# Redesigning a Nanobody Interface Against an HPr-Type Target

The target is the PTS HPr component phosphorylation site from Clostridia.

Target sequence: MYCTDIFLPNLEDVKNFVDMTSKYKSLPINLVSDKYVIDAHSIIGIISLDITKPIALKIDSEDVPQSFLVDIEPYIYKNA

Starting nanobody, numbered sequentially from its first residue: QVQLVESGGGLVQAGGSLRLSCAASGSSFPMSAMGWYRQAPGKQRDFLAVIKVNGEAMYADSVKGRFTISRDNAKNTAYLQMNSLKVEDTAVYYCAAIRLAPPPEYYWGQGTQVTVSS

Computed backbone of the complex, before any changes:
Amino acid sequence: MYCTDIFLPNLEDVKNFVDMTSKYKSLPINLVSDKYVIDAHSIIGIISLDITKPIALKIDSEDVPQSFLVDIEPYIYKNA
Amino acid sequence: QVQLVESGGGLVQAGGSLRLSCAASGSSFPMSAMGWYRQAPGKQRDFLAVIKVNGEAMYADSVKGRFTISRDNAKNTAYLQMNSLKVEDTAVYYCAAIRLAPPPEYYWGQGTQVTVSS
Repeated sequence: MYCTDIFLPNLEDVKNFVDMTSKYKSLPINLVSDKYVIDAHSIIGIISLDITKPIALKIDSEDVPQSFLVDIEPYIYKNA
Repeated sequence: QVQLVESGGGLVQAGGSLRLSCAASGSSFPMSAMGWYRQAPGKQRDFLAVIKVNGEAMYADSVKGRFTISRDNAKNTAYLQMNSLKVEDTAVYYCAAIRLAPPPEYYWGQGTQVTVSS
């Protein structure tokens, strides 16, 4: 399982993020915020979350492509 | 039970305008987000626009500047104003909504046909 925190503070970041996840349709990417779990491929689902704070990203797979690990980097939350 | 009902579709000449409506019945609270998609024959369903309960909206690049999404939370209704319509906008237009819950509740309308003639 891969786990990280991401930050999507505006709708442009959400749009770019979903464009990125669309390259990985078979990857089971979930976003977890409070009690809510949303498919990271669902733009209408993601925008319903509270995007003003970091969101946990979880992938229940042993085979996370290296290309995804590169693609996710701009969205990873950096504790300030 | 939540149901989405689209209206406002029809036949329009290129360059014209249409306004689609989508009413969410069966819920006393506004949908967390509402949006519009479309599907032309033989093509995949395409995202067009989505609007949050707070009024923030996002658009696909293909319709930005021509289409405007809005909502009336008291009526639990979303609208899609479509201007400068082109023949390639011909499709079945679908309303979508989410009620954020564990698990999330997704709703789809039955679709309304929009046909743009030249």

The structures and binding effects described here were computed by models, not measured, and should not be taken as experimental results.

## Trial 1: A33Y

The first replacement, A33Y, was in CDR1 of the starting design. With it, binding to the target probably deteriorated, and by a wide margin. A33 had made only slight contact with the target's helical residues I44 and I47. Y33 rested against I47, but the binder shifted on the target: V50 lost both I44 and I47, and K52 lost I47. New contacts from E56 to the backbone of L11, from I98 to I47 and from P104 to S48 did not make up for this in the prediction. The likely reason is size, since a bulky ring replaced a very small side chain. The starting design remained the running best.

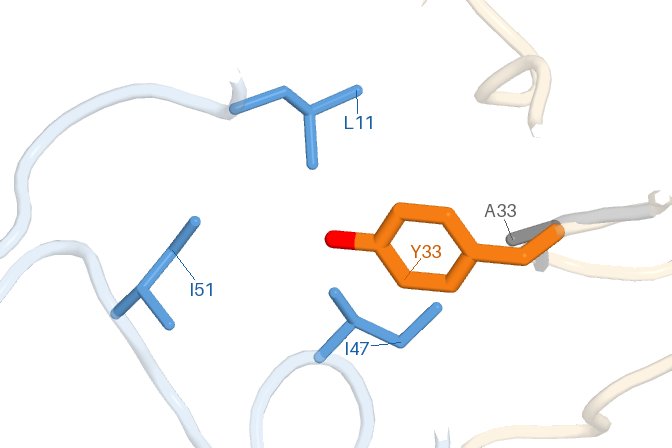
Close-up of A33Y near target residues L11, I47 and I51, with the old side chain in gray, the new one in orange and the target's residues in blue. These views use one predicted model apiece and draw its polar contacts as dashes; only those that persist from model to model count as bonds in the text.

## Trial 2: M34Y

M34Y changed the neighbouring CDR1 position. Predicted outcome: no appreciable change in affinity. M34 had only grazed the target's I44, and Y34 held no lasting contact of its own. Around it, the binder's Y37 met I44, F47 reached L11, and the K52 side chain hydrogen-bonded to the backbone of I47. In exchange, M58 lost K15 and I43, and D61 lost its salt bridge with K15. These gains and losses may simply have offset one another. The starting design was still the one to build on.

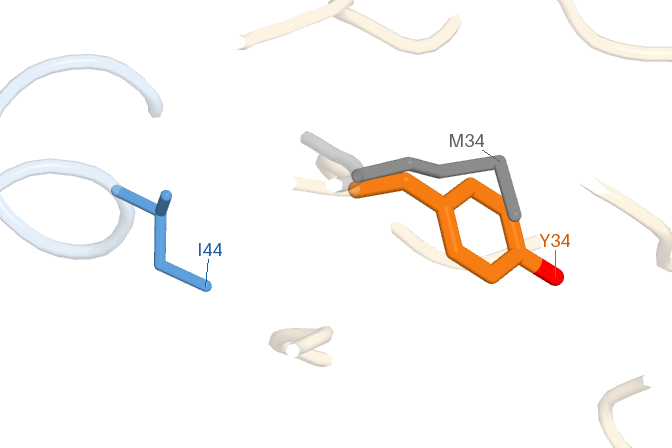
Close-up of M34Y beside target residue I44.

## Trial 3: M58F and L100F

Two replacements were made together: M58F in CDR2 and L100F in CDR3. The double variant was expected to fall far short of the running best in binding the target. M58 had covered L11, V14, K15 and I43 on the target; F58 touched L11 and I47 instead. L100 had sat against Y36, I38 and L49; F100 kept the first two but exchanged L49 for S48. The D61 salt bridge with K15 disappeared, as did the contacts of I98 with S48 and P102 with K35. Two larger aromatic side chains may have fitted poorly here, but this pair cannot show which one mattered more. The starting design was retained.

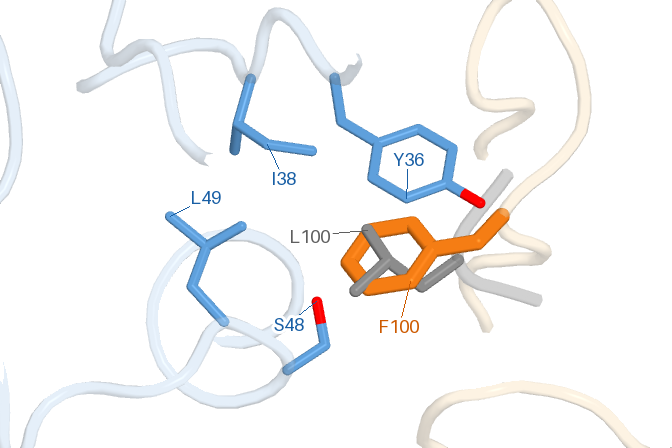
Close-up of L100F with target residues Y36, I38, S48 and L49.

## Trial 4: V50D

V50D placed an acid in CDR2. Model output: severely impaired binding to the target. V50 had nestled against I44 and I47. D50 gained hydrogen bonds to S42 and to the backbone of I44, yet it lost I47, and the whole binder adopted a different placement. A negative charge is a poor substitute for an aliphatic side chain beside isoleucines, which probably outweighed the new polar contacts. The starting design stayed in place as the running best.

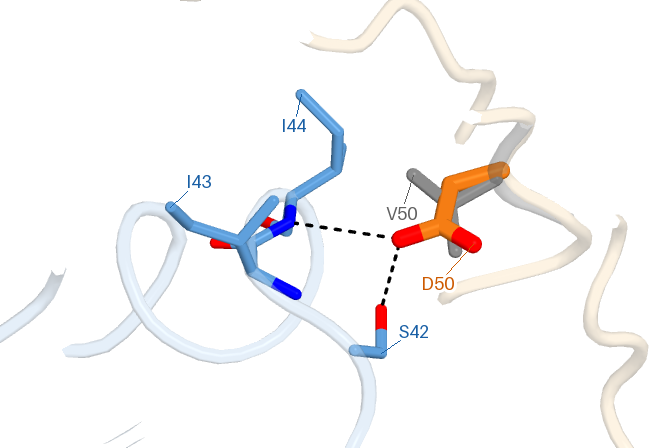
Close-up of V50D near target residues S42, I43 and I44.

## Trial 5: L100W

L100W tested a much larger side chain in CDR3. Our model estimated that it diminished binding greatly. W100 kept Y36 and gained both contact and a hydrogen bond with S48, but it gave up I38 and L49. Elsewhere, K52 formed side-chain hydrogen bonds to the backbones of I47 and L49, and F47 reached L11. M58 let go of K15 and I43, while D61 lost its salt bridge with K15. Tryptophan was probably too large to preserve the leucine's fit between I38 and L49. The starting design again went forward.

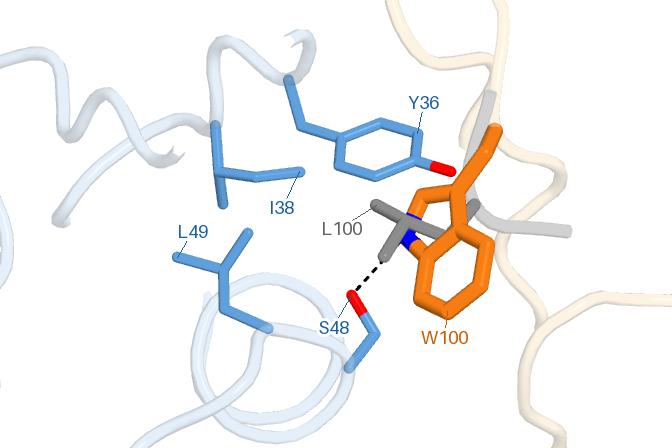
Close-up of L100W with target residues Y36, I38, S48 and L49.

## Trial 6: V50T and E56S

Two CDR2 replacements, V50T and E56S, were combined. For this variant, binding to the target probably persisted almost unchanged. T50 kept the contact with I47 but lost I44. E56 had only skimmed L11, and S56 had no stable partner. D46 formed a salt bridge with K15, the backbone of F47 hydrogen-bonded to K15, and the K52 side chain bonded to the backbone of I47. Meanwhile K52 no longer rested on I47, and M58 lost K15 and I43. Threonine is close to valine in size and carries no charge, which may explain why it was tolerated, although E56S was present too. The starting design was kept.

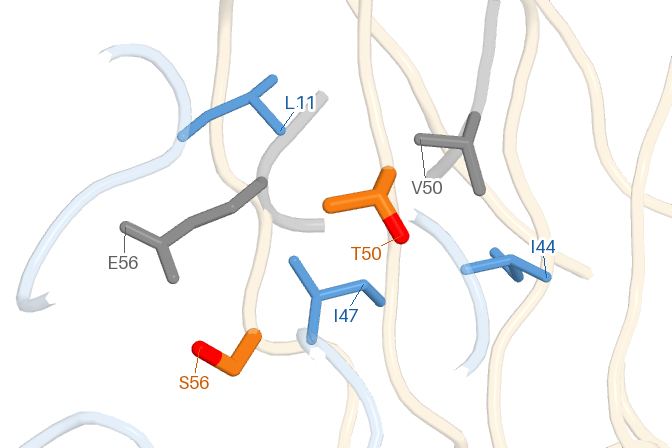
Close-up of V50T and E56S near target residues L11, I44 and I47.

## Trial 7: A101M and P104W

A101M and P104W enlarged two CDR3 side chains at once. Predicted outcome: a large loss of affinity. In the running best, A101 had lightly met the target's Y36, and P104 had sat against I38. The model could not settle on a reliable arrangement for the variant, so there are no new contacts to interpret. Added bulk at both positions may have been hard to accommodate, but the two effects cannot be separated. The starting design remained the reference.

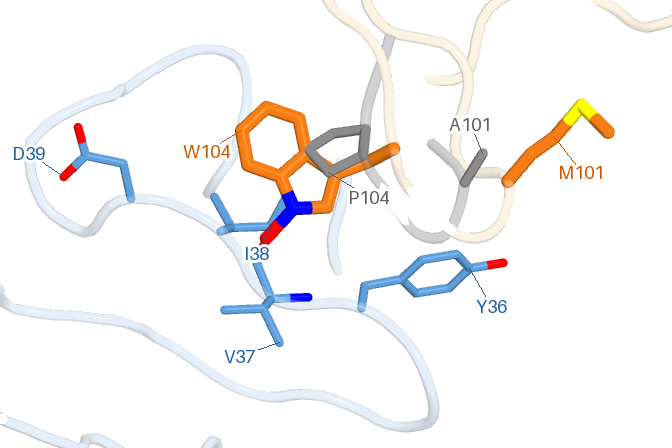
Close-up of A101M and P104W with target residues Y36, V37, I38 and D39.

## Trial 8: M58L and Y106E

M58L in CDR2 was paired with Y106E in CDR3. The variant was expected to roughly equal the running best in binding the target. L58 touched only I47, where M58 had spanned L11, V14, K15 and I43. E106 exchanged the tyrosine's contact with I44 for a hydrogen bond to S42. The binder shifted: V50 lost I44, I98 lost S48, and D61 lost its salt bridge with K15. D46 supplied another salt bridge to K15, the F47 backbone hydrogen-bonded to K15, and F47 met I44. New polar contacts may have balanced the lost ones. The starting design was not replaced.

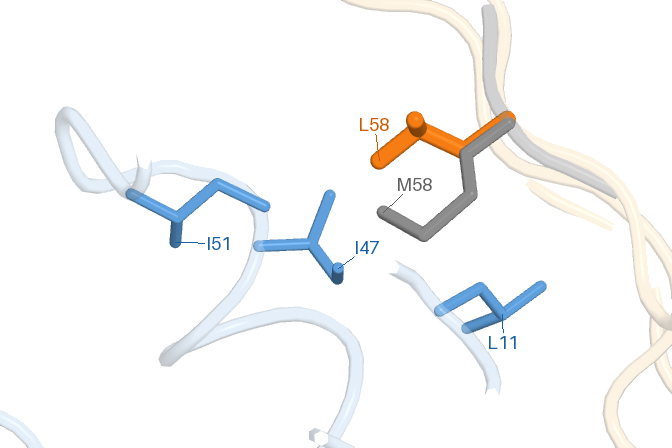
Close-up of M58L near target residues L11, I47 and I51.

## Trial 9: V50H and I98L

V50H in CDR2 and I98L in CDR3 were introduced together. Model output: strongly impaired binding to the target. V50 had contacted I44 and I47, and I98 had contacted I44 and S48, so both replacements faced the same helix. No dependable arrangement emerged from the model, and the contacts therefore cannot explain the result. Histidine is more polar than valine, a possible handicap beside isoleucines, but I98L may have contributed as well. The starting design continued as the running best.

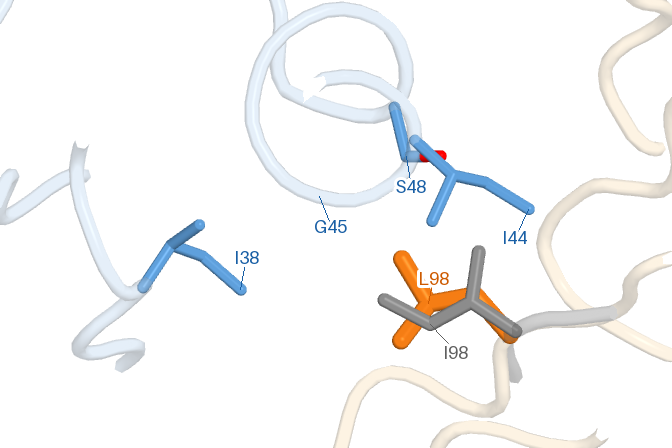
Close-up of I98L with target residues I38, I44, G45 and S48.

## Trial 10: A96R

A96R lengthened a side chain at the start of CDR3. Our model estimated that it boosted binding. A96 had made only slight contact with I44, whereas R96 lay firmly against it. The probable reason is reach: arginine's long side chain offers I44 far more surface than alanine's single methyl group. The design carrying A96R became the running best.

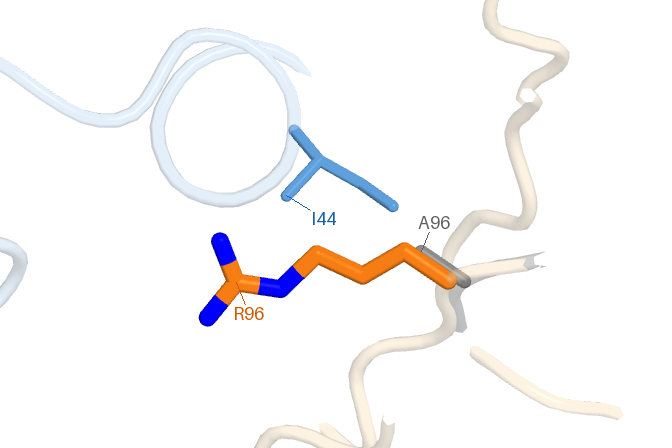
Close-up of A96R beside target residue I44.

## Trial 11: R96A and Y106D

This pair returned position 96 to alanine, R96A, and added Y106D, also in CDR3. For the double variant, binding to the target probably deteriorated sharply. A96 again made only slight contact with I44. Y106 had hydrogen-bonded to S42 and rested on I44 and G45, but D106 kept no stable contact. A33 moved from I47 to S48, and M58 lost V14 and K15. F47 reached L11, and the K52 side chain bonded to the backbone of I47. Both replacements shortened side chains that had met I44, a plausible cause, though their shares remain unknown. The A96R design was kept.

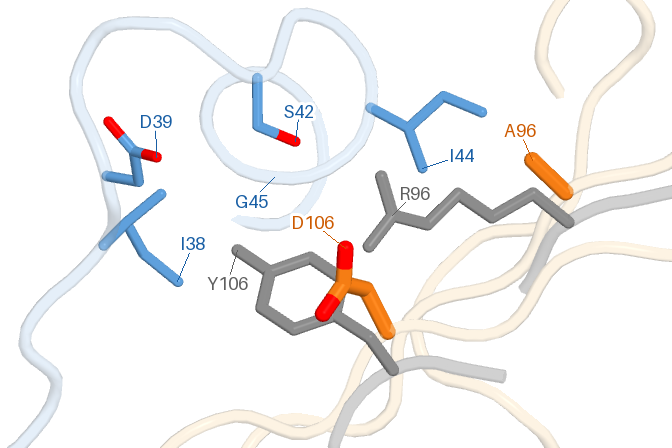
Close-up of Y106D and R96A with target residues I38, D39, S42, I44 and G45.

## Trial 12: L100F

L100F was now made alone, on the A96R design. Predicted outcome: a large loss of affinity. L100 had touched Y36, I38 and L49. No trustworthy arrangement was obtained for F100, so its contacts cannot account for the result. Phenylalanine's rigid, larger ring may not suit a site that accommodated leucine. The A96R design remained the running best.

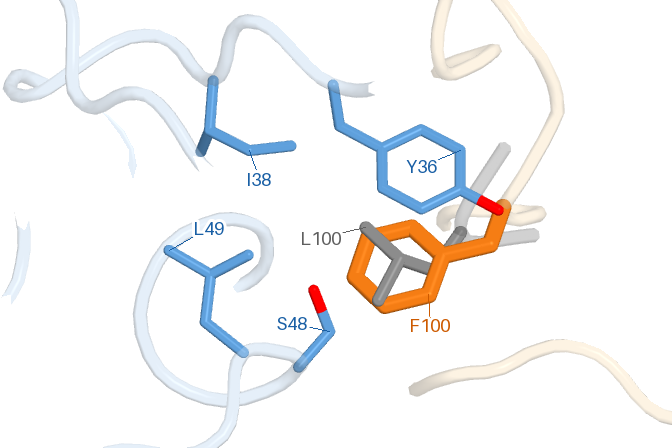
Close-up of L100F with target residues Y36, I38, S48 and L49.

## Trial 13: K52R

K52R exchanged one positively charged CDR2 side chain for another. The variant was expected to surpass the running best in binding the target. K52 had rested on I47. R52 kept that contact, added I51, and hydrogen-bonded through its side chain to the backbones of I47 and L49. Arginine can form more hydrogen bonds than lysine, which probably helped it hold both backbone partners. The design with A96R and K52R became the new running best.

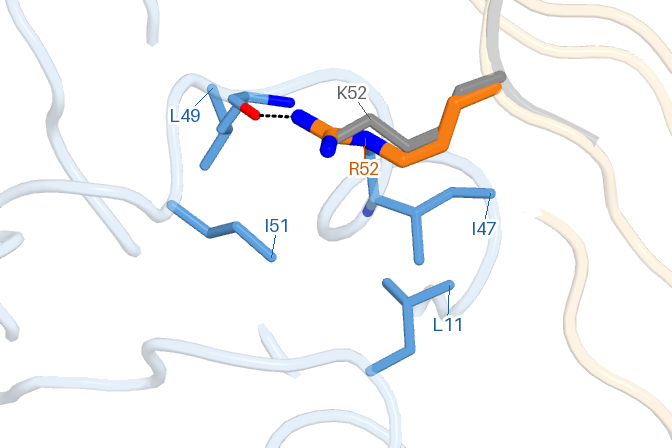
Close-up of K52R near target residues L11, I47, L49 and I51.

## Trial 14: G35F

G35F put an aromatic ring where CDR1 had a glycine. Model output: severely impaired binding to the target. G35 had only brushed I44, and the model gave no reliable arrangement for F35, leaving no contacts to compare. Glycine has no side chain, so the large ring may have had no room. The A96R, K52R design stayed as the running best.

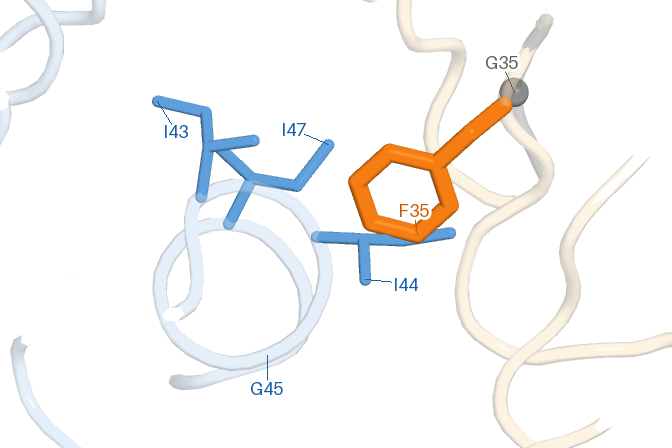
Close-up of G35F near target residues I43, I44, G45 and I47.

## Trial 15: L100I

L100I was the most conservative replacement tried at this position. Our model estimated that it diminished binding, though not drastically. I100 kept Y36 and I38 but lost L49, and the backbone hydrogen bond from Y59 to K15 was also lost. Isoleucine has the same size and greasiness as leucine but branches differently, so shape probably mattered. The A96R, K52R design was retained.

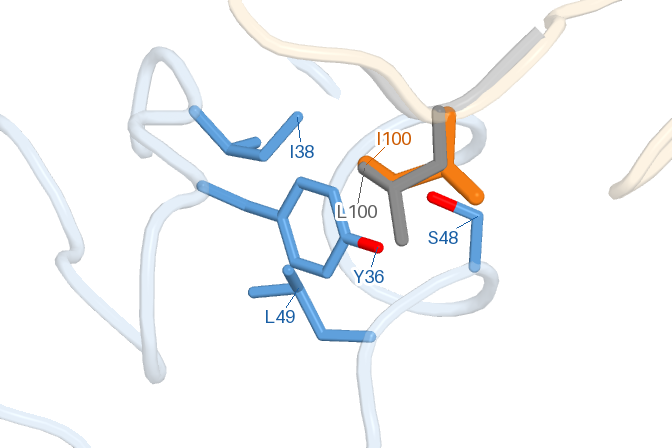
Close-up of L100I with target residues Y36, I38, S48 and L49.

## Trial 16: Y106D

Y106D was tested here without any change at position 96. Binding to the target probably deteriorated markedly. Y106 had covered I44 and G45, while D106 found no stable partner. A33 and L100 each gained S48, but the Y59 backbone lost its hydrogen bond to K15. Aspartate is probably too short to replace the tyrosine's contacts; the longer E106 in trial 8 had at least reached S42. The A96R, K52R design remained the running best.

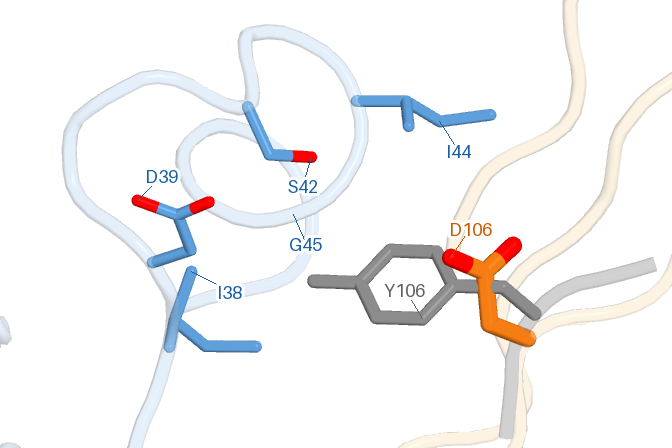
Close-up of Y106D with target residues I38, D39, S42, I44 and G45.

## Trial 17: M34F and M58V

M34F in CDR1 was joined with M58V in CDR2. Predicted outcome: a gain of affinity. F34 made the same slight contact with I44 as M34. V58 kept L11 and K15 but gave up V14 and I43. V50 picked up I43, and K64 formed a salt bridge with E12, although it also lay near the like-charged K15. The compact V58 may have allowed its neighbours to settle more favourably, but the pair does not reveal which replacement helped. This design became the running best.

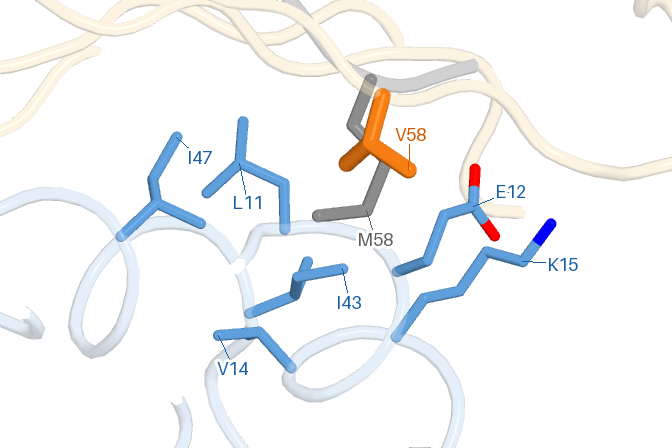
Close-up of M58V near target residues L11, E12, V14, K15, I43 and I47.

## The overall best design

The overall best design was the one from trial 17, carrying M34F, K52R, M58V and A96R. It was predicted to bind far better than the starting nanobody.

Final sequence: QVQLVESGGGLVQAGGSLRLSCAASGSSFPMSAFGWYRQAPGKQRDFLAVIRVNGEAVYADSVKGRFTISRDNAKNTAYLQMNSLKVEDTAVYYCRAIRLAPPPEYYWGQGTQVTVSS

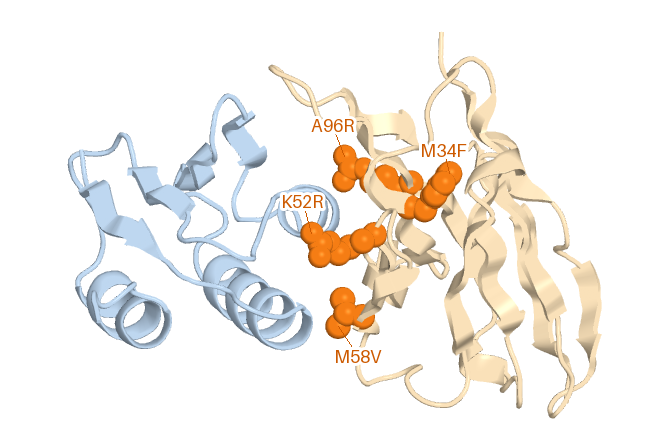
The whole final complex, with the target in pale blue, the binder in pale orange and the side chains that differ from the start as orange spheres.

## What this target wants from a binder

The predictions favor a greasy centre against the target's I43, I44 and I47. Binder position 50 suits a small, uncharged side chain: valine served throughout, threonine was tolerated alongside E56S, and aspartate was strongly disfavored. I98 also serves this centre, but its only replacement was tested together with V50H.

At position 100, leucine is favored against Y36, I38 and L49. Isoleucine was predicted to be worse, and tryptophan and phenylalanine much worse. Position 106 favors tyrosine over aspartate; glutamate was tolerated only in company with M58L.

Arginine is favored at 96, where it covers I44, and at 52, where it joins contact with I47 to hydrogen bonds with the target's backbone. Near K15 and E12, D61 and K64 offer complementary charges, though neither was tested directly. Valine at 58 is promising, but its effect was never separated from that of M34F.

The predictions advise against large aromatic side chains at 33 and 35, and against buried acids that lose contact with the isoleucines. Enlarging 101 and 104 together also looks unwise, though which of the two does the harm is unresolved.